# Interface mutations in a minibinder against a Selenomonas single-stranded DNA-binding protein

The target was a single-stranded DNA-binding protein from Selenomonas, or possibly one domain of it. The site lay mainly across its β-strands and an adjoining loop, a surface of aromatic, basic and small polar side chains.

Target sequence: MNVVSLSGRVAQEIKLYKTSNDNHVITINLAVKSDYFKEGEEPKTEFIPVTVWGKLAENCAAHLVKGQLIEIEGRLQRRSYEKDGERCYVTDAIAEKVHFLSKPARKEEASDDKGSKKSKAKKSA

Starting binder, with 65 residues and three helices: GEYSLEEAFSEMSRDELEEELSIYESQYEEYFPNGEDGPDSENGPSKEDLEEIMATLRKLLKEKQ

Structure prediction before any mutation:
């Protein structure tokens, strides 16, 4: 069994890609702070790529913003590629579940996809 | 906000495309070893989607020689 659980913050804006079969995919760059650090110093941050497929990907793209705290459950992948003649090894994850850990301070009917309103008087998307 | 594969990848540098390709090649090997359905293939990405993504990335890499 290959199972991982990671908590972290969305490090970059999410782009939603669509295949010709109308399936969706995203990659979340997840900033995970290390539990190990010296007192008086900042914890190191590891950036773990997380692939999300399908309806979950659509939901993530619709709701997640840069800086959002989330937890993913999924599986680990190890991959490698060649850069400048050297083999680089990376560990990333494929998410099967995404939990939004922070809650919006207020939720209005003004939600973008269902809320049918552009209340903020502006172009908040 | 959604992008076709070519739109999503066209602004990537050669190094970014190489790394991106490795993501989907790794998933292909995991879910479709030797081109056949692996043990978890029904719960993963479709074979056709992975093949399309990899083909798109390989095309763009050739253009950025």
């Amino acid at each position: 069994m290959n199972v991982v659980s990671l908590s972290g913050r969305v490090a970059q804006e999410i782009k939603l890609y669509k295949t010709s079969n109308d399936n969706h995919v995203i990659t979340i760059n997840l900033a995970v702070k290390s539990d190990y650090f010296k007192e008086g110093e900042e914890p190191k941050t590891e950036f773990i790529p997380v692939t999300v497929w399908g309806k979950l990907a659509e939901n993530c793209a619709a709701h997640l913003v840069k800086g959002q705290l989330i937890e993913i459950e999924g599986r680990l992948q190890r991959r490698s590629y060649e850069k400048d003649g050297e083999r680089c090894y990376v560990t990333d994850a494929i998410a099967e579940k995404v939990h939004f850990l922070s809650k919006p301070a207020r939720k209005e009917e003004a939600s973008d996809d269902k809320g049918s309103k552009k209340s903020k008087a502006k172009k908040s998307a | 906000g959604e992008y076709s594969l070519e739109e999503a990848f066209s602004e990537m540098s050669r190094d970014e495309l190489e790394e991106e390709l490795s993501i989907y090649e790794s998933q292909y090997e995991e879910y479709f070893p030797n081109g056949e359905d692996g043990p978890d293939s029904e719960n993963g990405p479709s074979k056709e989607d992975l093949e399309e993504i990899m083909a798109t990335l390989r095309k763009l890499l050739k253009e950025k020689q």

All structures and binding effects described here were computed, not measured. Each variant was made from the best binder so far, called the working design, and compared with it.

## Helix 3 and the amino-terminal region

Carrying G1A and E52L, the binder was predicted to attach far less firmly. Its Glu52, in helix 3, had rested against target Thr19 and Ser20 and hydrogen-bonded to the serine's side chain and backbone. A leucine side chain cannot form such bonds, but the variant could not be placed reliably on the target, and the effect of G1A was not separated.

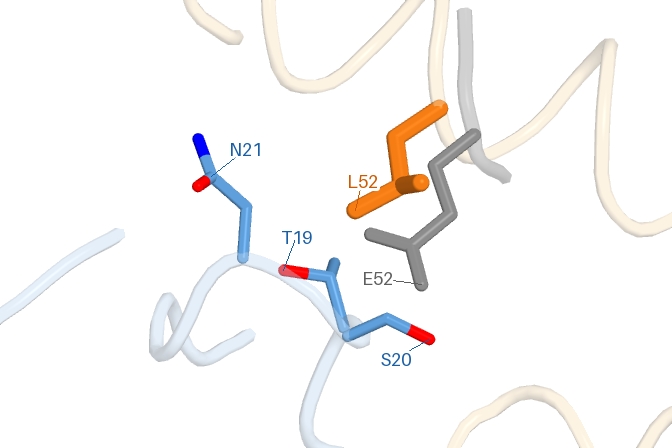
E52L beside target Thr19, Ser20 and Asn21, with the old side chain gray, the new one orange and target residues blue. Dashes in these pictures mark polar contacts in a single prediction; some don't hold up in repeat predictions, and the text doesn't count them.

Y24F with E52K appeared strongly unfavorable to modelled binding. Binder Phe24 kept the contact with target Trp53 and added Val25, whereas Lys52 only grazed target Ser20 and lost the hydrogen bonds. This again suggested that the serine is best matched by a hydrogen-bond acceptor, although Y24F may have contributed.

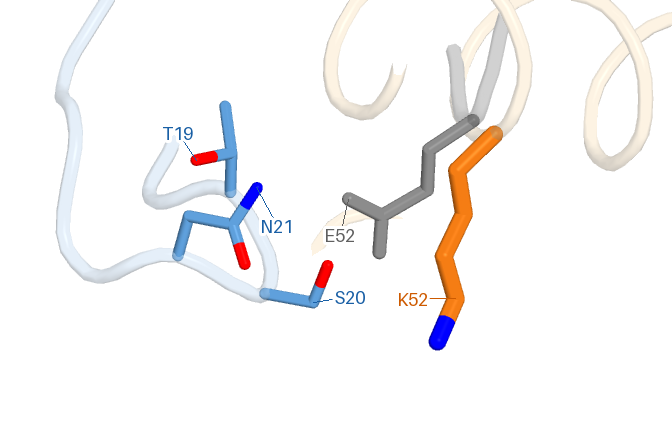
E52K beside target Thr19, Ser20 and Asn21.

The model suggested that L5T with E20D hindered recognition of the target. In helix 1, binder Thr5 still touched target Thr19 and gained a backbone hydrogen bond to Lys18. Shortening binder Glu20 removed its faint contact with target Tyr17 and Thr27. These small changes did not clearly explain the decline.

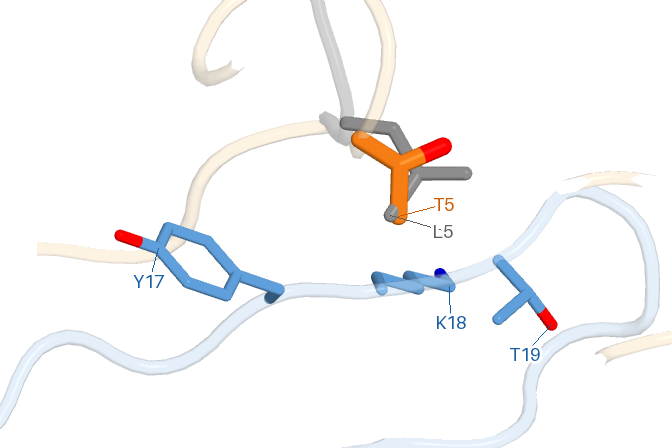
L5T beside target Tyr17, Lys18 and Thr19.

In a word, the prediction for A8Y with E18L was better, and this variant became the working design. Binder Ala8 had touched only target Tyr17, while Tyr8 also reached Lys15, and binder Tyr3 and Leu5 gained contacts along the same stretch. Leu18 in helix 2 merely brushed target Tyr81 and Glu82. The new ring may have filled out a nonpolar cluster around target Tyr17, but neither mutation was tested alone.

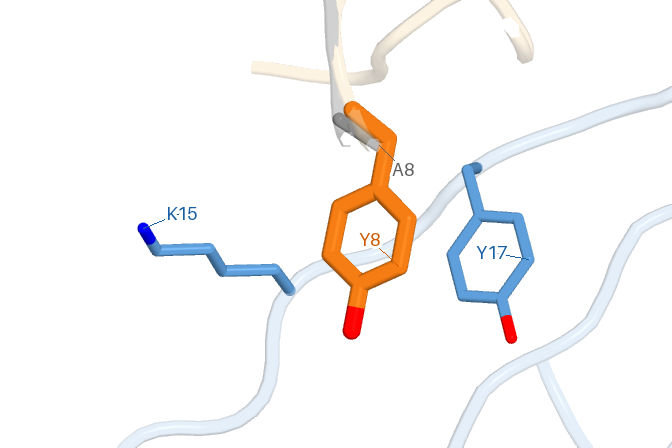
A8Y beside target Lys15 and Tyr17.

The variant with E2P and E30Y was predicted to bind better and was kept as the working design. Binder Pro2 gave up a salt bridge to target Lys18 and a hydrogen bond to His24, lying instead against Leu16, Tyr17, Lys18 and His24. In helix 2, Tyr30 exchanged a salt bridge with target Arg75 for packing. Proline restrains a loop and aromatic rings pair well with arginine, so either could have helped.

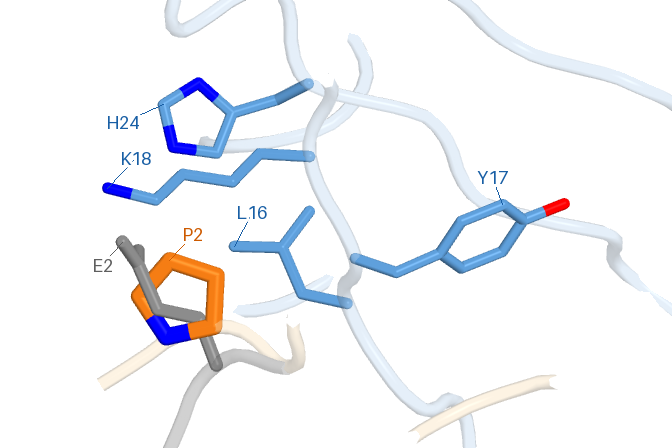
E2P beside target Leu16, Tyr17, Lys18 and His24.

## Helix 2 and the strand around target Arg79

The computed outcome of E19F was a less stable complex. Binder Glu19 had formed a salt bridge with target Arg79 and a hydrogen bond with Tyr81, whereas phenylalanine settled against target Pro49 and Val90. The nonpolar contact apparently did not repay the lost polar bonds.

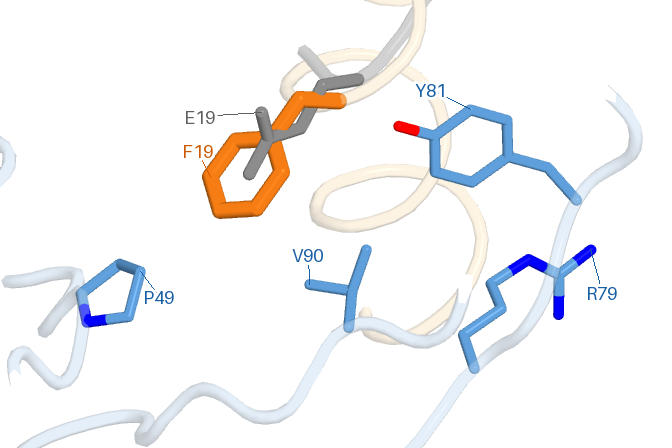
E19F among target Pro49, Arg79, Tyr81 and Val90.

With E19M and Q27K, the binder was expected to hold far less firmly, and no dependable bound arrangement emerged. Besides the acid at position 19, the pair removed binder Gln27, which had hydrogen-bonded to target Thr51 and Trp53. A lysine near target Arg75 may also have met repulsion.

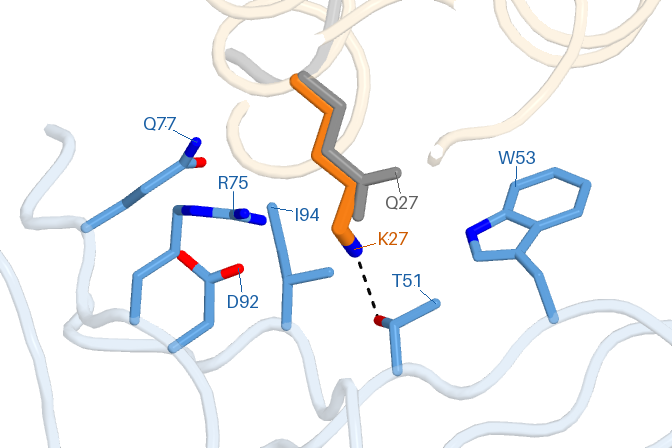
Q27K among target Thr51, Trp53, Arg75, Gln77, Asp92 and Ile94.

E19D with Y30N seemed inconsequential for predicted binding and was not adopted. Binder Asp19 preserved the salt bridge to target Arg79, while Asn30 made only glancing contact with target Arg75 and Gln77. A shorter acid thus appeared adequate and the ring dispensable, unless opposing effects cancelled.

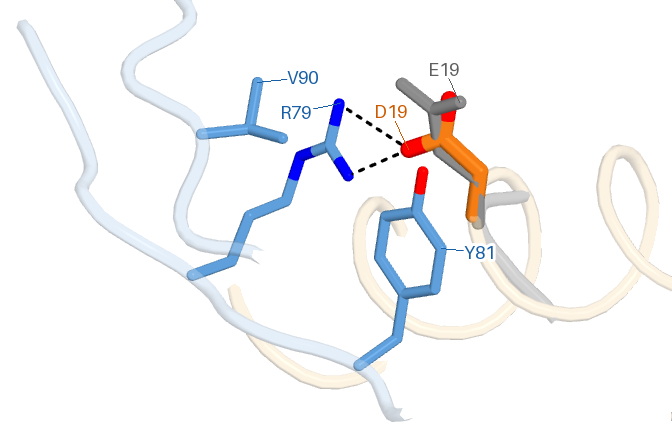
E19D beside target Arg79, Tyr81 and Val90.

Modelling indicated that E19R with E52K impaired recognition. Binder Arg19 lay against target Tyr81 and Val90 without the bridge to Arg79, and Lys52 again lacked the hydrogen bonds to target Ser20. Either charge reversal could have been costly on a surface rich in basic residues.

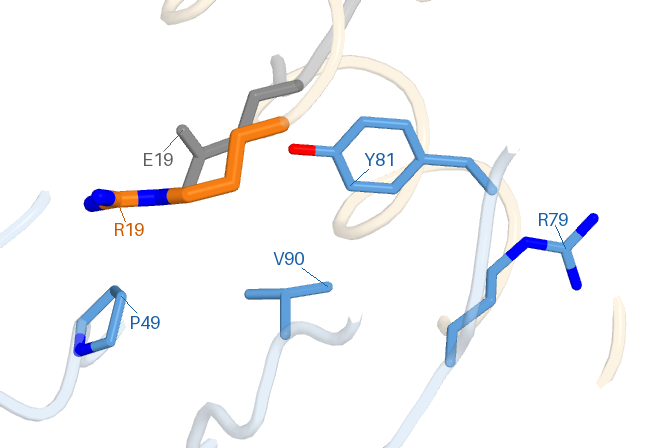
E19R among target Pro49, Arg79, Tyr81 and Val90.

Put briefly, D15Y with S26Q was predicted to be worse. Binder Tyr15 replaced a like-charge approach to target Asp84 with a hydrogen bond, seemingly a useful exchange. Binder Gln26, however, pressed against target Gln77 and Arg79 without the serine's hydrogen bond to Gln77. Added bulk there was one possible cause.

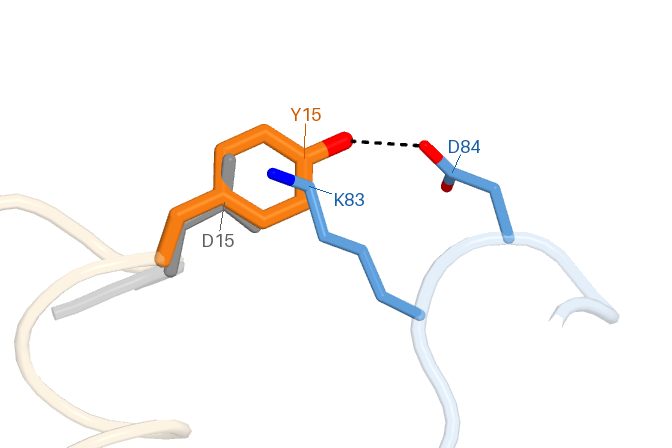
D15Y beside target Lys83 and Asp84.

## Contacts along target Lys15 to Ser20

The variant with Y8M and E52Y was predicted to bind far worse and was dropped. Binder Met8 still reached target Lys15 and Tyr17, but neighboring Leu5 lost contact with target Lys18 and Thr19. Binder Tyr52 touched target Ser20 without hydrogen bonding. Every replacement of Glu52 had accompanied a decline, though always alongside another mutation.

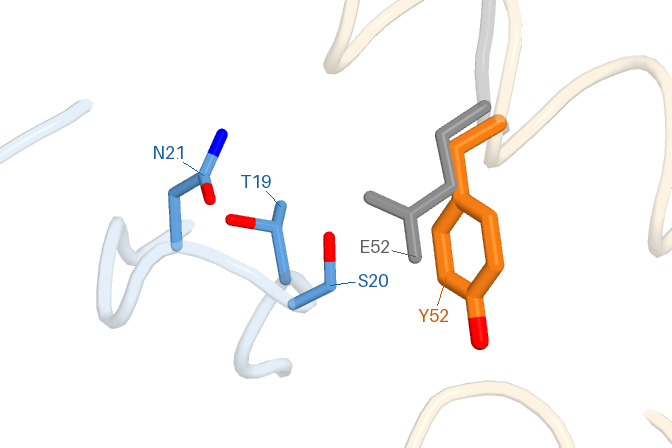
E52Y beside target Thr19, Ser20 and Asn21.

The modelled result of Y3D with Y30D was a greatly destabilized complex. Binder Tyr3 had lain against target Lys15 and Tyr17 and paired its backbone with Leu16 and Lys18. Aspartate there kept no lasting contact, and binder Pro2 lost most of its packing. Since binder Asp30 gained a salt bridge to target Arg75, release of the amino-terminal loop was the likelier cause.

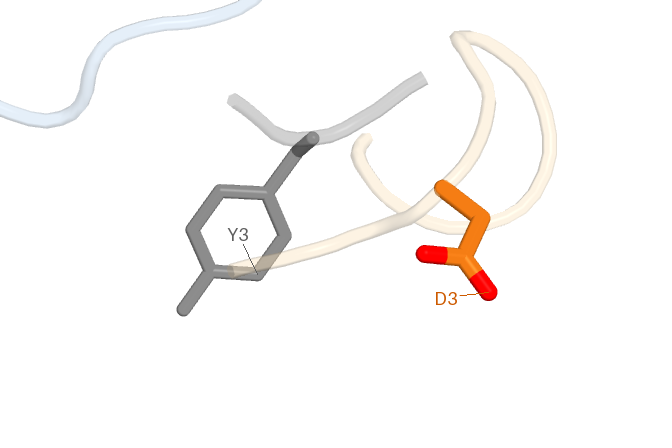
Y3D, with the earlier binder superimposed on the variant's pose.

Bearing P2V and L18F, the binder was predicted to attach less firmly. Its Val2 retained contact with target Leu16 through Lys18 but no longer reached His24, while Phe18 only skimmed target Tyr81 and Glu82, as leucine had. The loss of proline's fit or rigidity may have mattered.

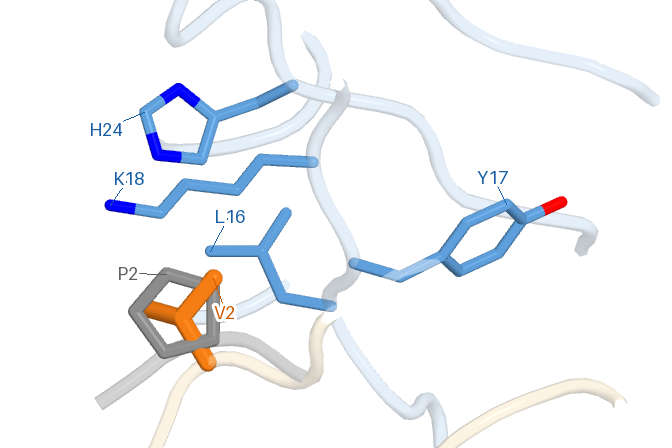
P2V beside target Leu16, Tyr17, Lys18 and His24.

## Helices 1 and 2 and the loops

S26G alone appeared favorable to computed binding and entered the working design. Glycine surrendered the serine's hydrogen bond to target Gln77 and scarcely met the target. Further along helix 2, binder Asp15 gained a salt bridge to target Lys83, and Leu18 closed against target Tyr81 and Lys83, although binder Glu19 lost its hydrogen bond to that tyrosine. Removing the side chain may have let the helix settle more snugly, consistent with the decline of the variant containing S26Q.

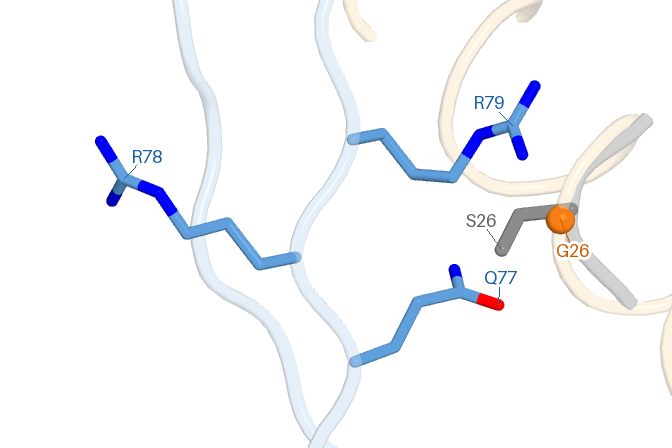
S26G beside target Gln77, Arg78 and Arg79.

The model suggested that Y8F weakened recognition. Binder Phe8 retained contact with target Lys15 and Tyr17, while contacts along helix 2 shifted. The tyrosine hydroxyl therefore seemed useful, though the local contacts did not show why.

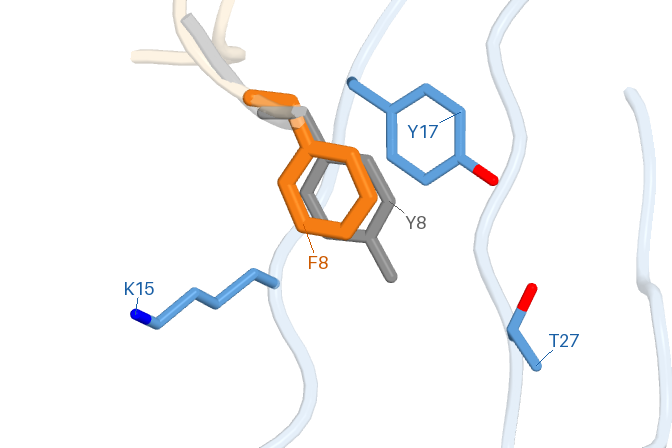
Y8F beside target Lys15, Tyr17 and Thr27.

For I23V with P45V, the prediction was, in short, worse. Binder Ile23 had nestled against target Pro49, Val90 and Asp92, and the shorter valine left this patch for Arg79. Binder Val45, in the loop before helix 3, preserved the contact with target Trp53. Lost packing at position 23 was a plausible cause, as was a more flexible loop.

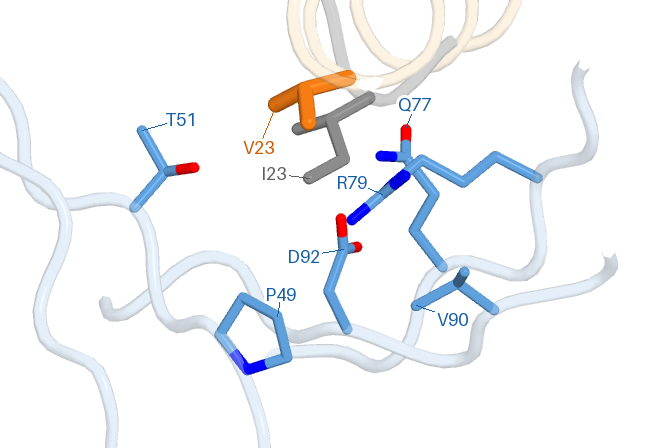
I23V among target Pro49, Thr51, Gln77, Arg79, Val90 and Asp92.

The Q27T variant was set aside, with weaker predicted binding. Threonine hydrogen-bonded to target Gln77 but lost the glutamine's bonds to target Thr51 and Trp53 and its contact with Ile94. The position appeared to require reach as well as polarity.

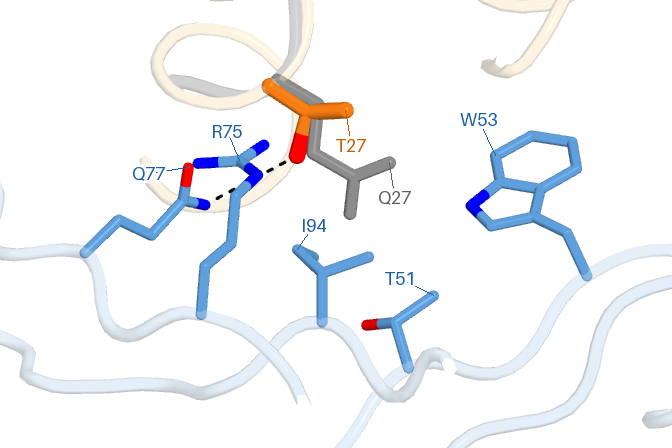
Q27T among target Thr51, Trp53, Arg75, Gln77 and Ile94.

S4M with Y30H left the computed stability of the complex essentially unchanged and was not carried forward. Binder Met4, in the amino-terminal loop, made closer contact with target Lys18, and His30 lay against target Arg75 as tyrosine had. Both positions appeared to allow some variation.

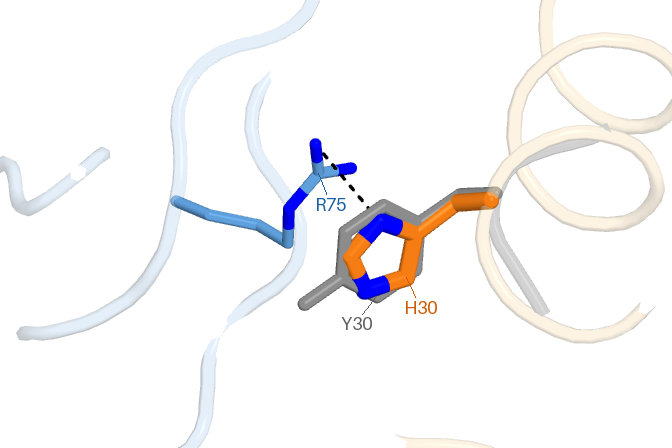
Y30H beside target Arg75.

Carrying E25R and P45D, the binder was expected to attach far less firmly. Position 25 stayed at the edge of the interface, its slight contact moving from target Arg79 to Ser80. Binder Asp45 still touched target Trp53 and even added a hydrogen bond, so the contacts explained the large decline poorly. Possible causes included a charge against the indole ring, lost loop rigidity and repulsion between binder Arg25 and target Arg79.

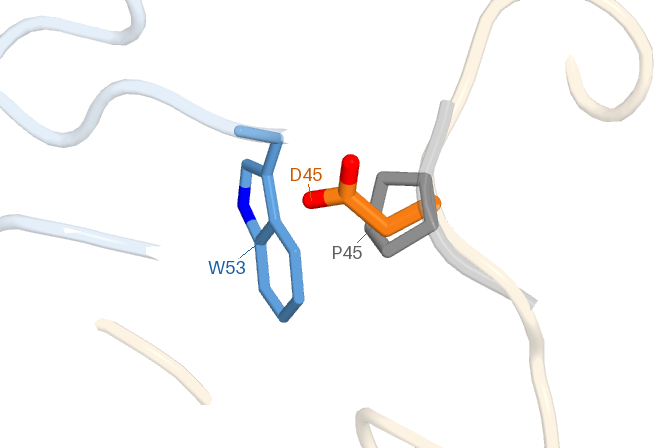
P45D beside target Trp53.

## The whole interface

The best design carried E2P, A8Y, E18L, S26G and E30Y. It was predicted to bind far better than the starting binder, and its interface was modelled with confidence.

Final sequence: GPYSLEEYFSEMSRDELLEELSIYEGQYEYYFPNGEDGPDSENGPSKEDLEEIMATLRKLLKEKQ

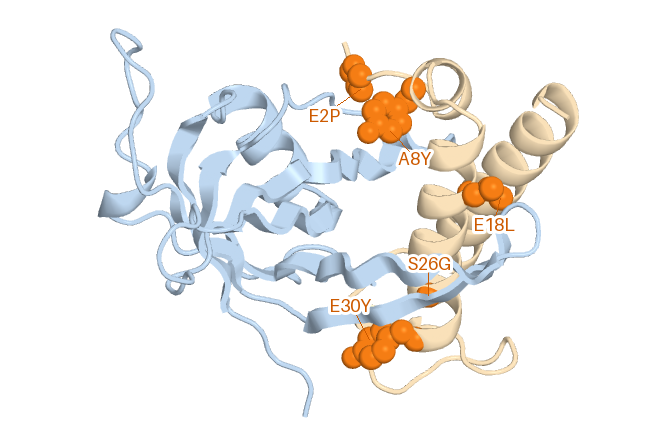
The final complex, with the target pale blue, the binder pale orange and side chains that differ from the start as orange spheres.

Along target Lys15 to Lys18, the predictions favored backbone pairing supported by rings: binder Tyr8 with its hydroxyl and, on the evidence of paired mutations, Pro2 and Tyr3. In helix 2, they favored glycine at 26, a long neutral amide at 27 to reach target Thr51 and Trp53, and probably isoleucine at 23 against target Pro49 and Val90. An acid was preferred at binder position 19, although in the final model the salt bridge to target Arg79 came from binder Glu29. In helix 3, the acids Asp49 and Glu52 supplied hydrogen bonds around target Ser20, while binder Tyr24, Pro45, Leu50 and Ile53 enclosed target Trp53. Binder positions 4 and 30 appeared more permissive.

The predictions disfavored shortening binder Gln27, removing the Tyr8 hydroxyl and placing phenylalanine at 19. Paired mutations also argued, less conclusively, against replacing Glu52, enlarging residue 26, placing acids at 3 or 45, and adding positive charge to helix 2.